Interviewer: The target is an acylphosphatase from Actinomycetes, and the binder is a nanobody.

The target sequence is: MATLTSPAMGRGSASPPAACRRLATLPGVESKKVTVSGRVQGVYFRDTCRRMALAAGVRGWVRNRPDGTVQALFEGEPDAVEQMVAWAHTGPPQAAVSAVEVTSVPASDPVGFRVVG

The starting nanobody is: QWQLVESGGGLVQAGGSLRLSCTASGFIFSLLDMGWYRQTAGNEREWVAAIDSGGSTEYADSVKGRFTISRDNAKNTVYLQMNSLKPEDTAVYYCAAQFGSGNLRNFGAAYWGQGTPVTVSS

Where does it sit?

Designer: On a mostly helical surface, formed by target residues from T48 to A56 and from A80 to T90, with P93 in a loop. Numbering is sequential along each chain, with no antibody scheme. All structures and binding effects here are computed predictions, not experimental measurements.

Interviewer: The start is our first working design. What does I28K do in the binder's CDR1 loop?

Designer: It brings a large predicted loss. I28 rests against target A56, A80 and Q83, and its backbone hydrogen-bonds to Q83. With lysine, the nanobody cannot be placed reliably, perhaps because those alanines offer nothing to satisfy a charge.

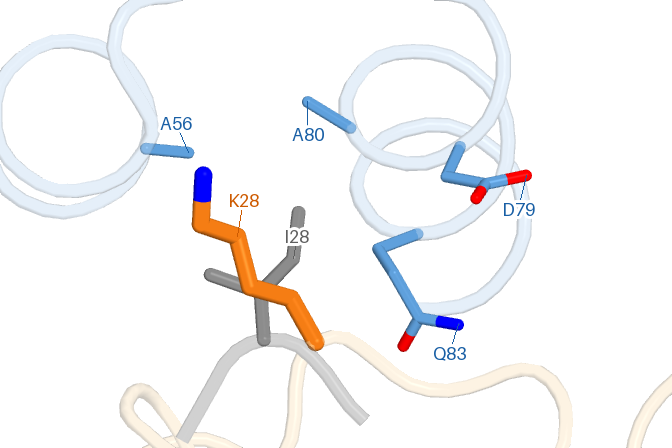
Binder I28K near target A56, A80 and Q83, with the old side chain gray, the new one orange and target residues blue. Here and below, any dashes link polar atoms that lie close in one sampled model; the discussion ignores those that don't recur across predictions.

Interviewer: What about G100F/A109N, in CDR3?

Designer: Predicted binding is about the same, so neither is kept. G100 only grazes target M52 and W87, whereas F100 lies against T48, R51 and M52 and makes a backbone hydrogen bond to W87. N109 adds a hydrogen bond to target T90, where alanine had no lasting contact. The contacts don't explain why these additions yield no gain.

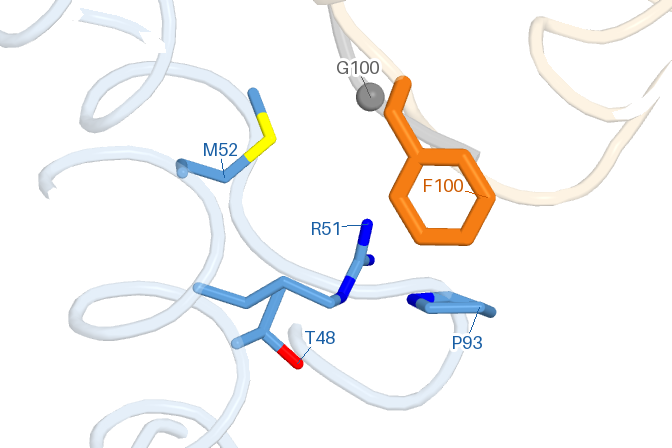
Binder G100F beside target T48, R51, M52 and P93.

Interviewer: And F99M/N103L, in the same loop?

Designer: The modelled interface deteriorates sharply. F99 normally meets target Q83, A86 and W87, and N103 meets target P93, but this variant has no dependable placement. Losing the aromatic ring beside W87 is a plausible cause, though the two substitutions cannot be separated.

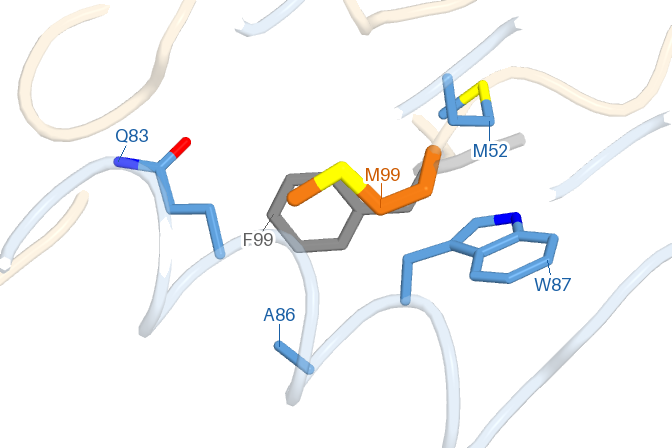
Binder F99M among target M52, Q83, A86 and W87.

Interviewer: How does G26F/F27N fare in CDR1?

Designer: It is predicted to bind worse. The G26 backbone hydrogen-bonds to target Q83, which F27 only brushes, and the variant's position is uncertain. Removing either glycine's flexibility or the neighbouring ring might reshape the loop.

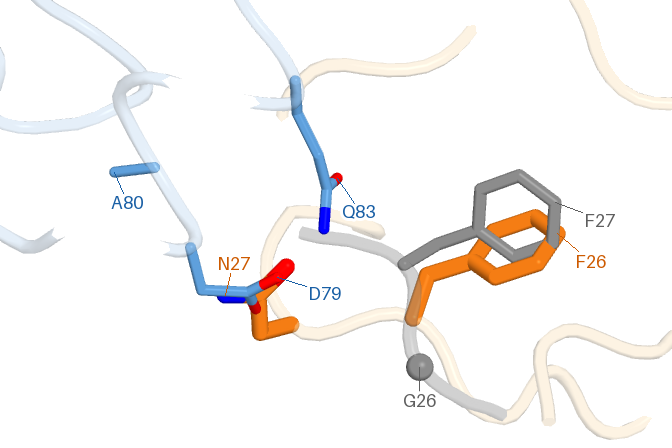
Binder G26F/F27N with target D79, A80 and Q83.

Interviewer: What happens with S53R, in CDR2?

Designer: There is a large predicted gain, and this becomes the working design. Serine makes no steady contact, while arginine reaches target M52, and binder L31 picks up target A55. Arginine's long hydrocarbon stem probably suits the methionine; no salt bridge appears.

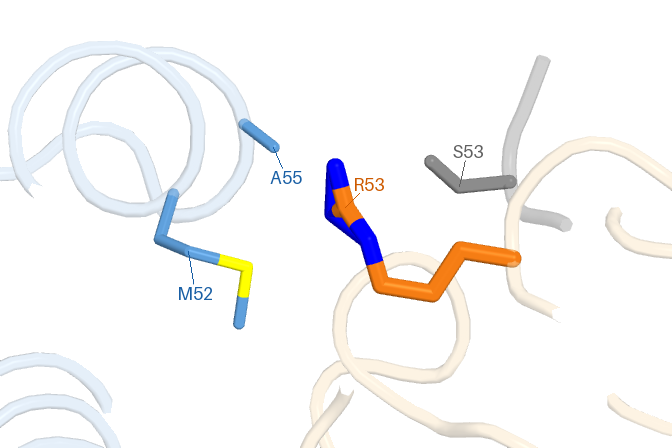
Binder S53R next to target M52 and A55.

Interviewer: From there, what does L31H/R53Q do?

Designer: Predicted binding is far weaker. L31, in CDR1, covers target M52, A55 and A56, with R53 also against M52, and the variant finds no convincing pose. A polar histidine likely suits that nonpolar patch poorly, but the shorter glutamine could also be responsible.

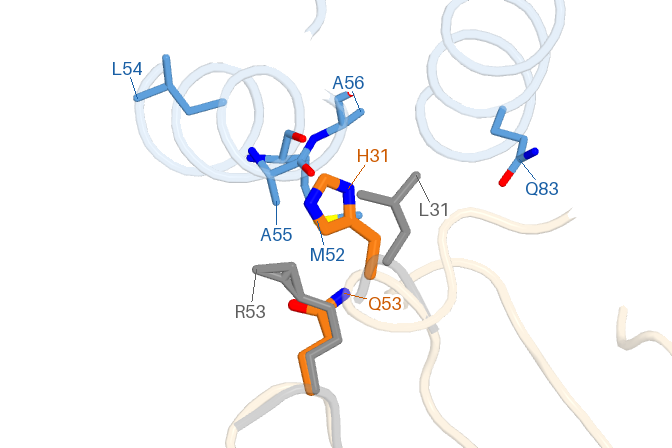
Binder L31H/R53Q around target M52, A55 and A56.

Interviewer: And G100R, in CDR3?

Designer: That variant is predicted to bind much more weakly. In the working design, the G100 backbone hydrogen-bonds to target W87; with arginine, the complex is too uncertain to assign contacts. Since phenylalanine is tolerated here alongside A109N, charge may matter more than bulk.

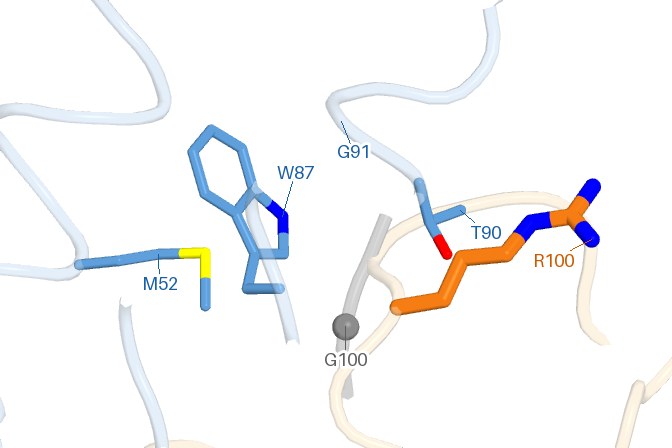
Binder G100R near target M52, W87, T90 and G91.

Interviewer: What about F27L alone?

Designer: It gives a large predicted loss. F27 makes only glancing contact with target Q83, yet leucine leaves the nanobody without a reliable pose. Target contacts don't explain this; the ring may support the shape of CDR1.

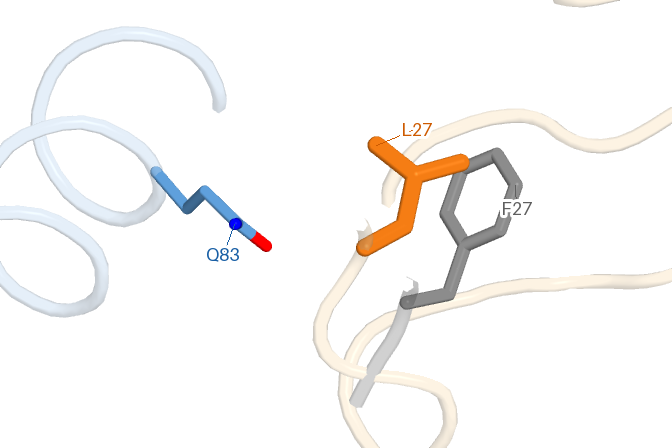
Binder F27L beside target Q83.

Interviewer: And next door, I28V?

Designer: The modelled interface deteriorates greatly. Isoleucine spans target A56, A80 and Q83, while valine, one carbon smaller, yields no trustworthy placement. Taken with I28K, this suggests the position needs reach as well as nonpolar character.

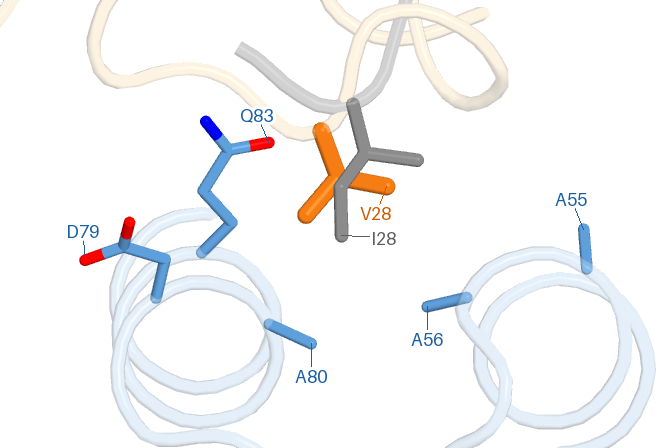
Binder I28V with target A56, A80 and Q83.

Interviewer: How does S101F/A109N do, in CDR3?

Designer: It is predicted to bind more tightly, and both substitutions join R53 in the working design. S101 only skims target T48, W87 and G91 through P93. F101 settles against target T48, R51 and M52, whose nonpolar portions can accommodate a ring, and N109 again adds its hydrogen bond to target T90. Binder F99 gains target M52, while binder R53 leaves it and I28 loses target A56. Neither substitution can take sole credit.

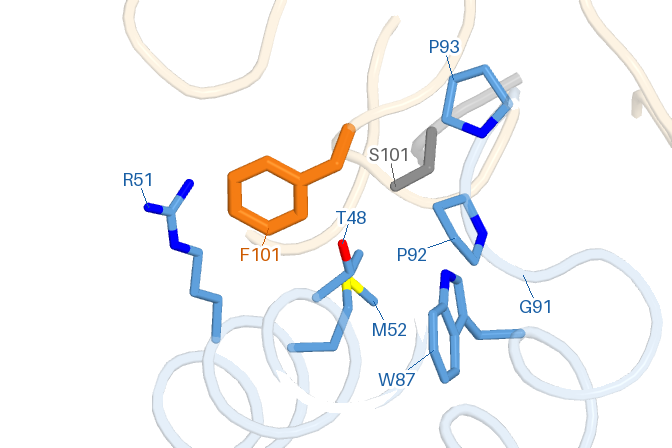
Binder S101F among target T48, R51, M52, W87 and P93.

Interviewer: What does F27V do to that design?

Designer: Predicted binding is weaker. Valine, like phenylalanine, hardly reaches target Q83. However, the binder's framework residue W2 loses its packing against target E82, Q83 and A86, even as binder L31 gains Q83. That fits the idea that F27 positions its neighbours.

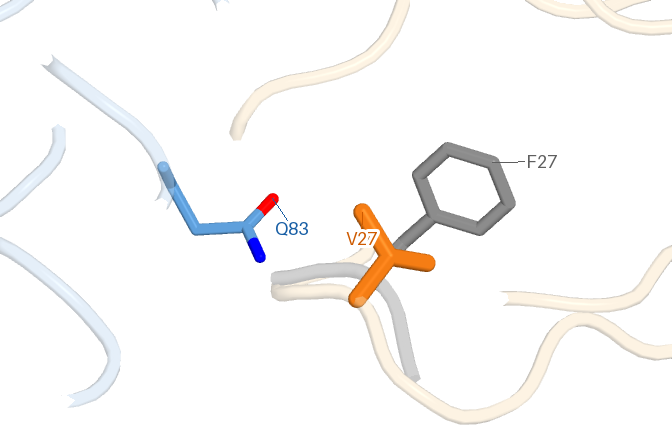
Binder F27V near target Q83.

Interviewer: And F101T?

Designer: This one is predicted to bind worse. Threonine touches target P93 instead of T48, R51 and M52, and binder F99 loses M52. Earlier contacts return: binder I28 with target A56, R53 with target M52, and the G100 backbone with target W87. They apparently don't make up for the ring, which seems to contribute even with N109 present.

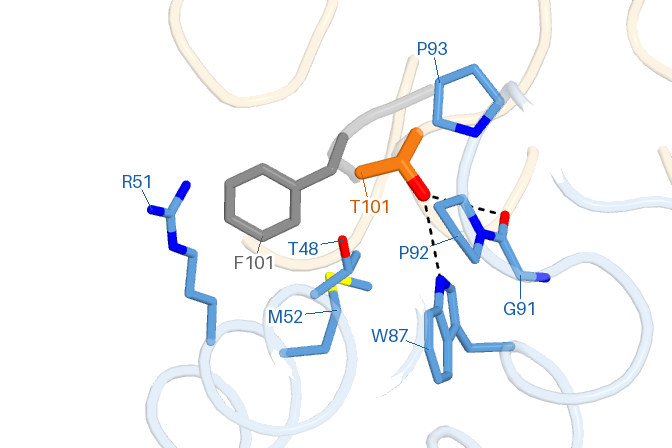
Binder F101T beside target T48, R51, M52 and P93.

Interviewer: What about G100R/F101S together?

Designer: The predicted loss is large. The pose shifts, and position 100 trades its light touch on target M52 and W87 for packing against E77. S101 holds none of the ring's contacts, binder W2 loses target E82 and A86, and L31 loses target A55. Both substitutions could contribute, given the results for G100R and F101T.

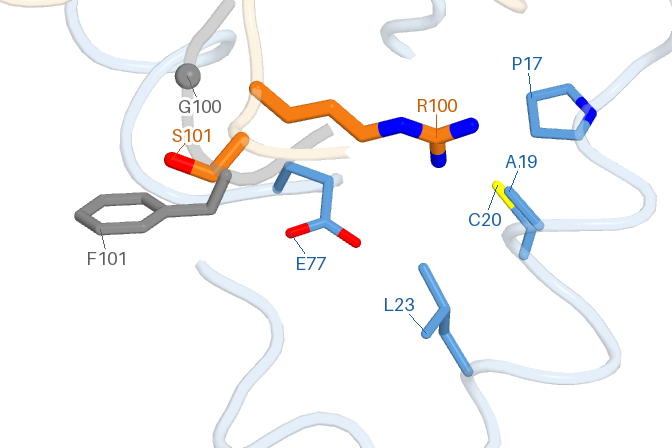
Binder G100R/F101S with target P17, A19, C20, L23 and E77.

Interviewer: How does Y111K fare, at the end of CDR3?

Designer: The modelled interface deteriorates. Tyrosine just brushes target A86, lysine has no stable contact, and binder W2 loses target E82. The tyrosine may help hold W2 against that helix.

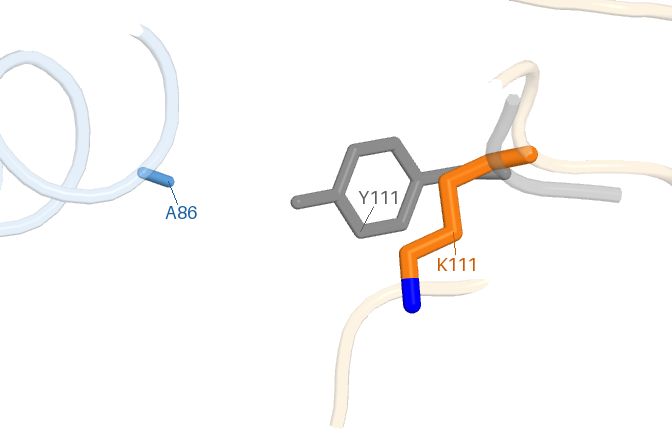
Binder Y111K next to target A86.

Interviewer: What happens with F99L?

Designer: It is predicted to bind far worse. F99 now bridges both helical stretches, touching target M52 on one and Q83, A86 and W87 on the other. Leucine retains only A86 and W87, so a smaller hydrophobic side chain seems unable to fill the space.

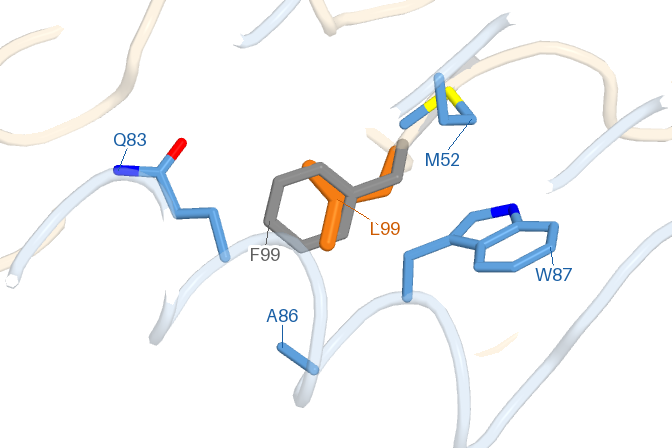
Binder F99L among target M52, Q83, A86 and W87.

Interviewer: And F99Y?

Designer: Predicted binding is much weaker here too. The nanobody adopts a different pose, in which tyrosine keeps target M52 and W87 and forms a backbone hydrogen bond to R51, but gives up Q83 and A86. The original space probably cannot accommodate the added hydroxyl.

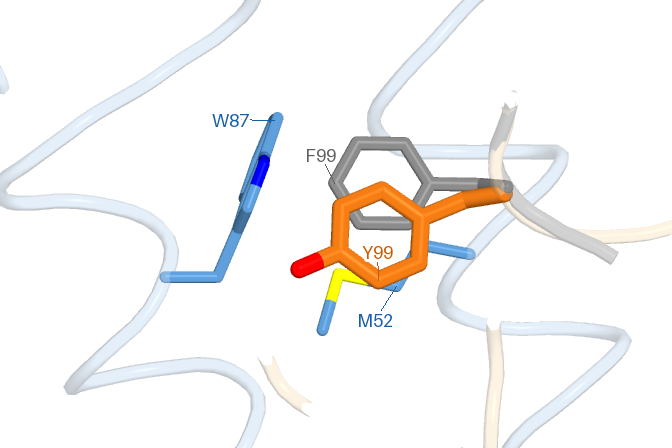
Binder F99Y with target M52 and W87.

Interviewer: What does G102V do, further along CDR3?

Designer: It causes a large predicted loss. Both residues merely graze target P93, so their own contacts don't explain it. Binder F99 does lose target M52, suggesting that branched valine restricts a loop shape that glycine allows.

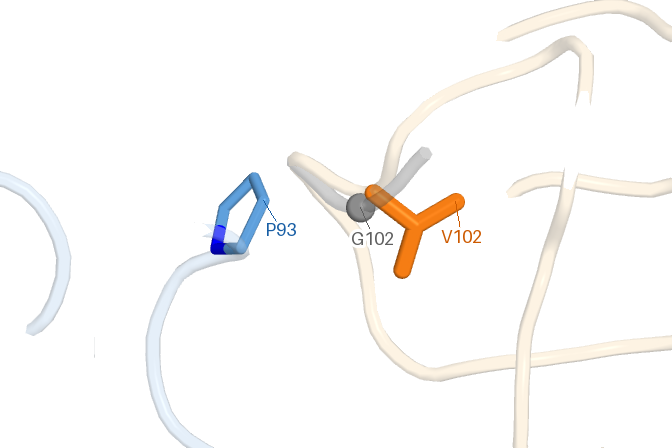
Binder G102V beside target P93.

Interviewer: Which design comes out best overall?

Designer: The one carrying S53R/S101F/A109N. It is predicted to bind far better than the start, and its interface is modelled with confidence.

Its sequence is: QWQLVESGGGLVQAGGSLRLSCTASGFIFSLLDMGWYRQTAGNEREWVAAIDRGGSTEYADSVKGRFTISRDNAKNTVYLQMNSLKPEDTAVYYCAAQFGFGNLRNFGNAYWGQGTPVTVSS

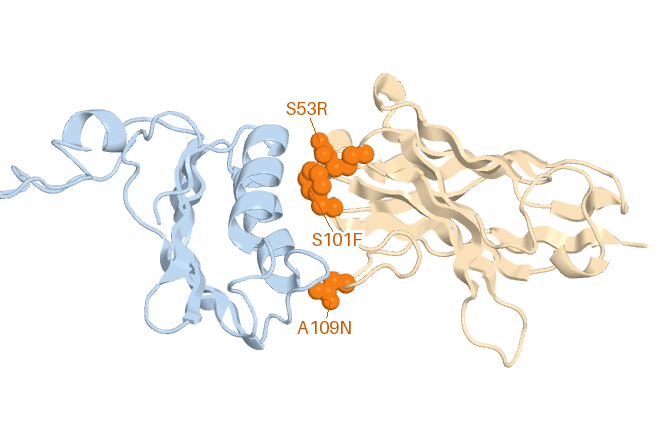
The whole final complex, with the target pale blue, the binder pale orange and side chains that differ from the start as orange spheres.

Interviewer: So what does this target want from a binder?

Designer: The predictions favor closely fitted nonpolar packing across its helices. In CDR3, that means phenylalanine at 99, between target M52 and W87, and another at 101, against target T48, R51 and M52. In CDR1, they favor isoleucine at 28 against target A80 and Q83, with backbone hydrogen bonds from binder G26 and I28 to Q83. Binder L31 covers target M52, A55 and A56, while W2 lies along target E82, Q83 and A86.

Arginine is favored over serine at binder position 53, although its direct contact does not persist. N109 supplies a hydrogen bond to target T90, but its separate value is unknown.

The predictions also favor keeping binder residues that hardly touch the target: aromatic F27 and Y111, and flexible G102. They argue against positive charge at 28 or 100, smaller side chains at 28, 99 or 101, and even an added hydroxyl on the ring at 99.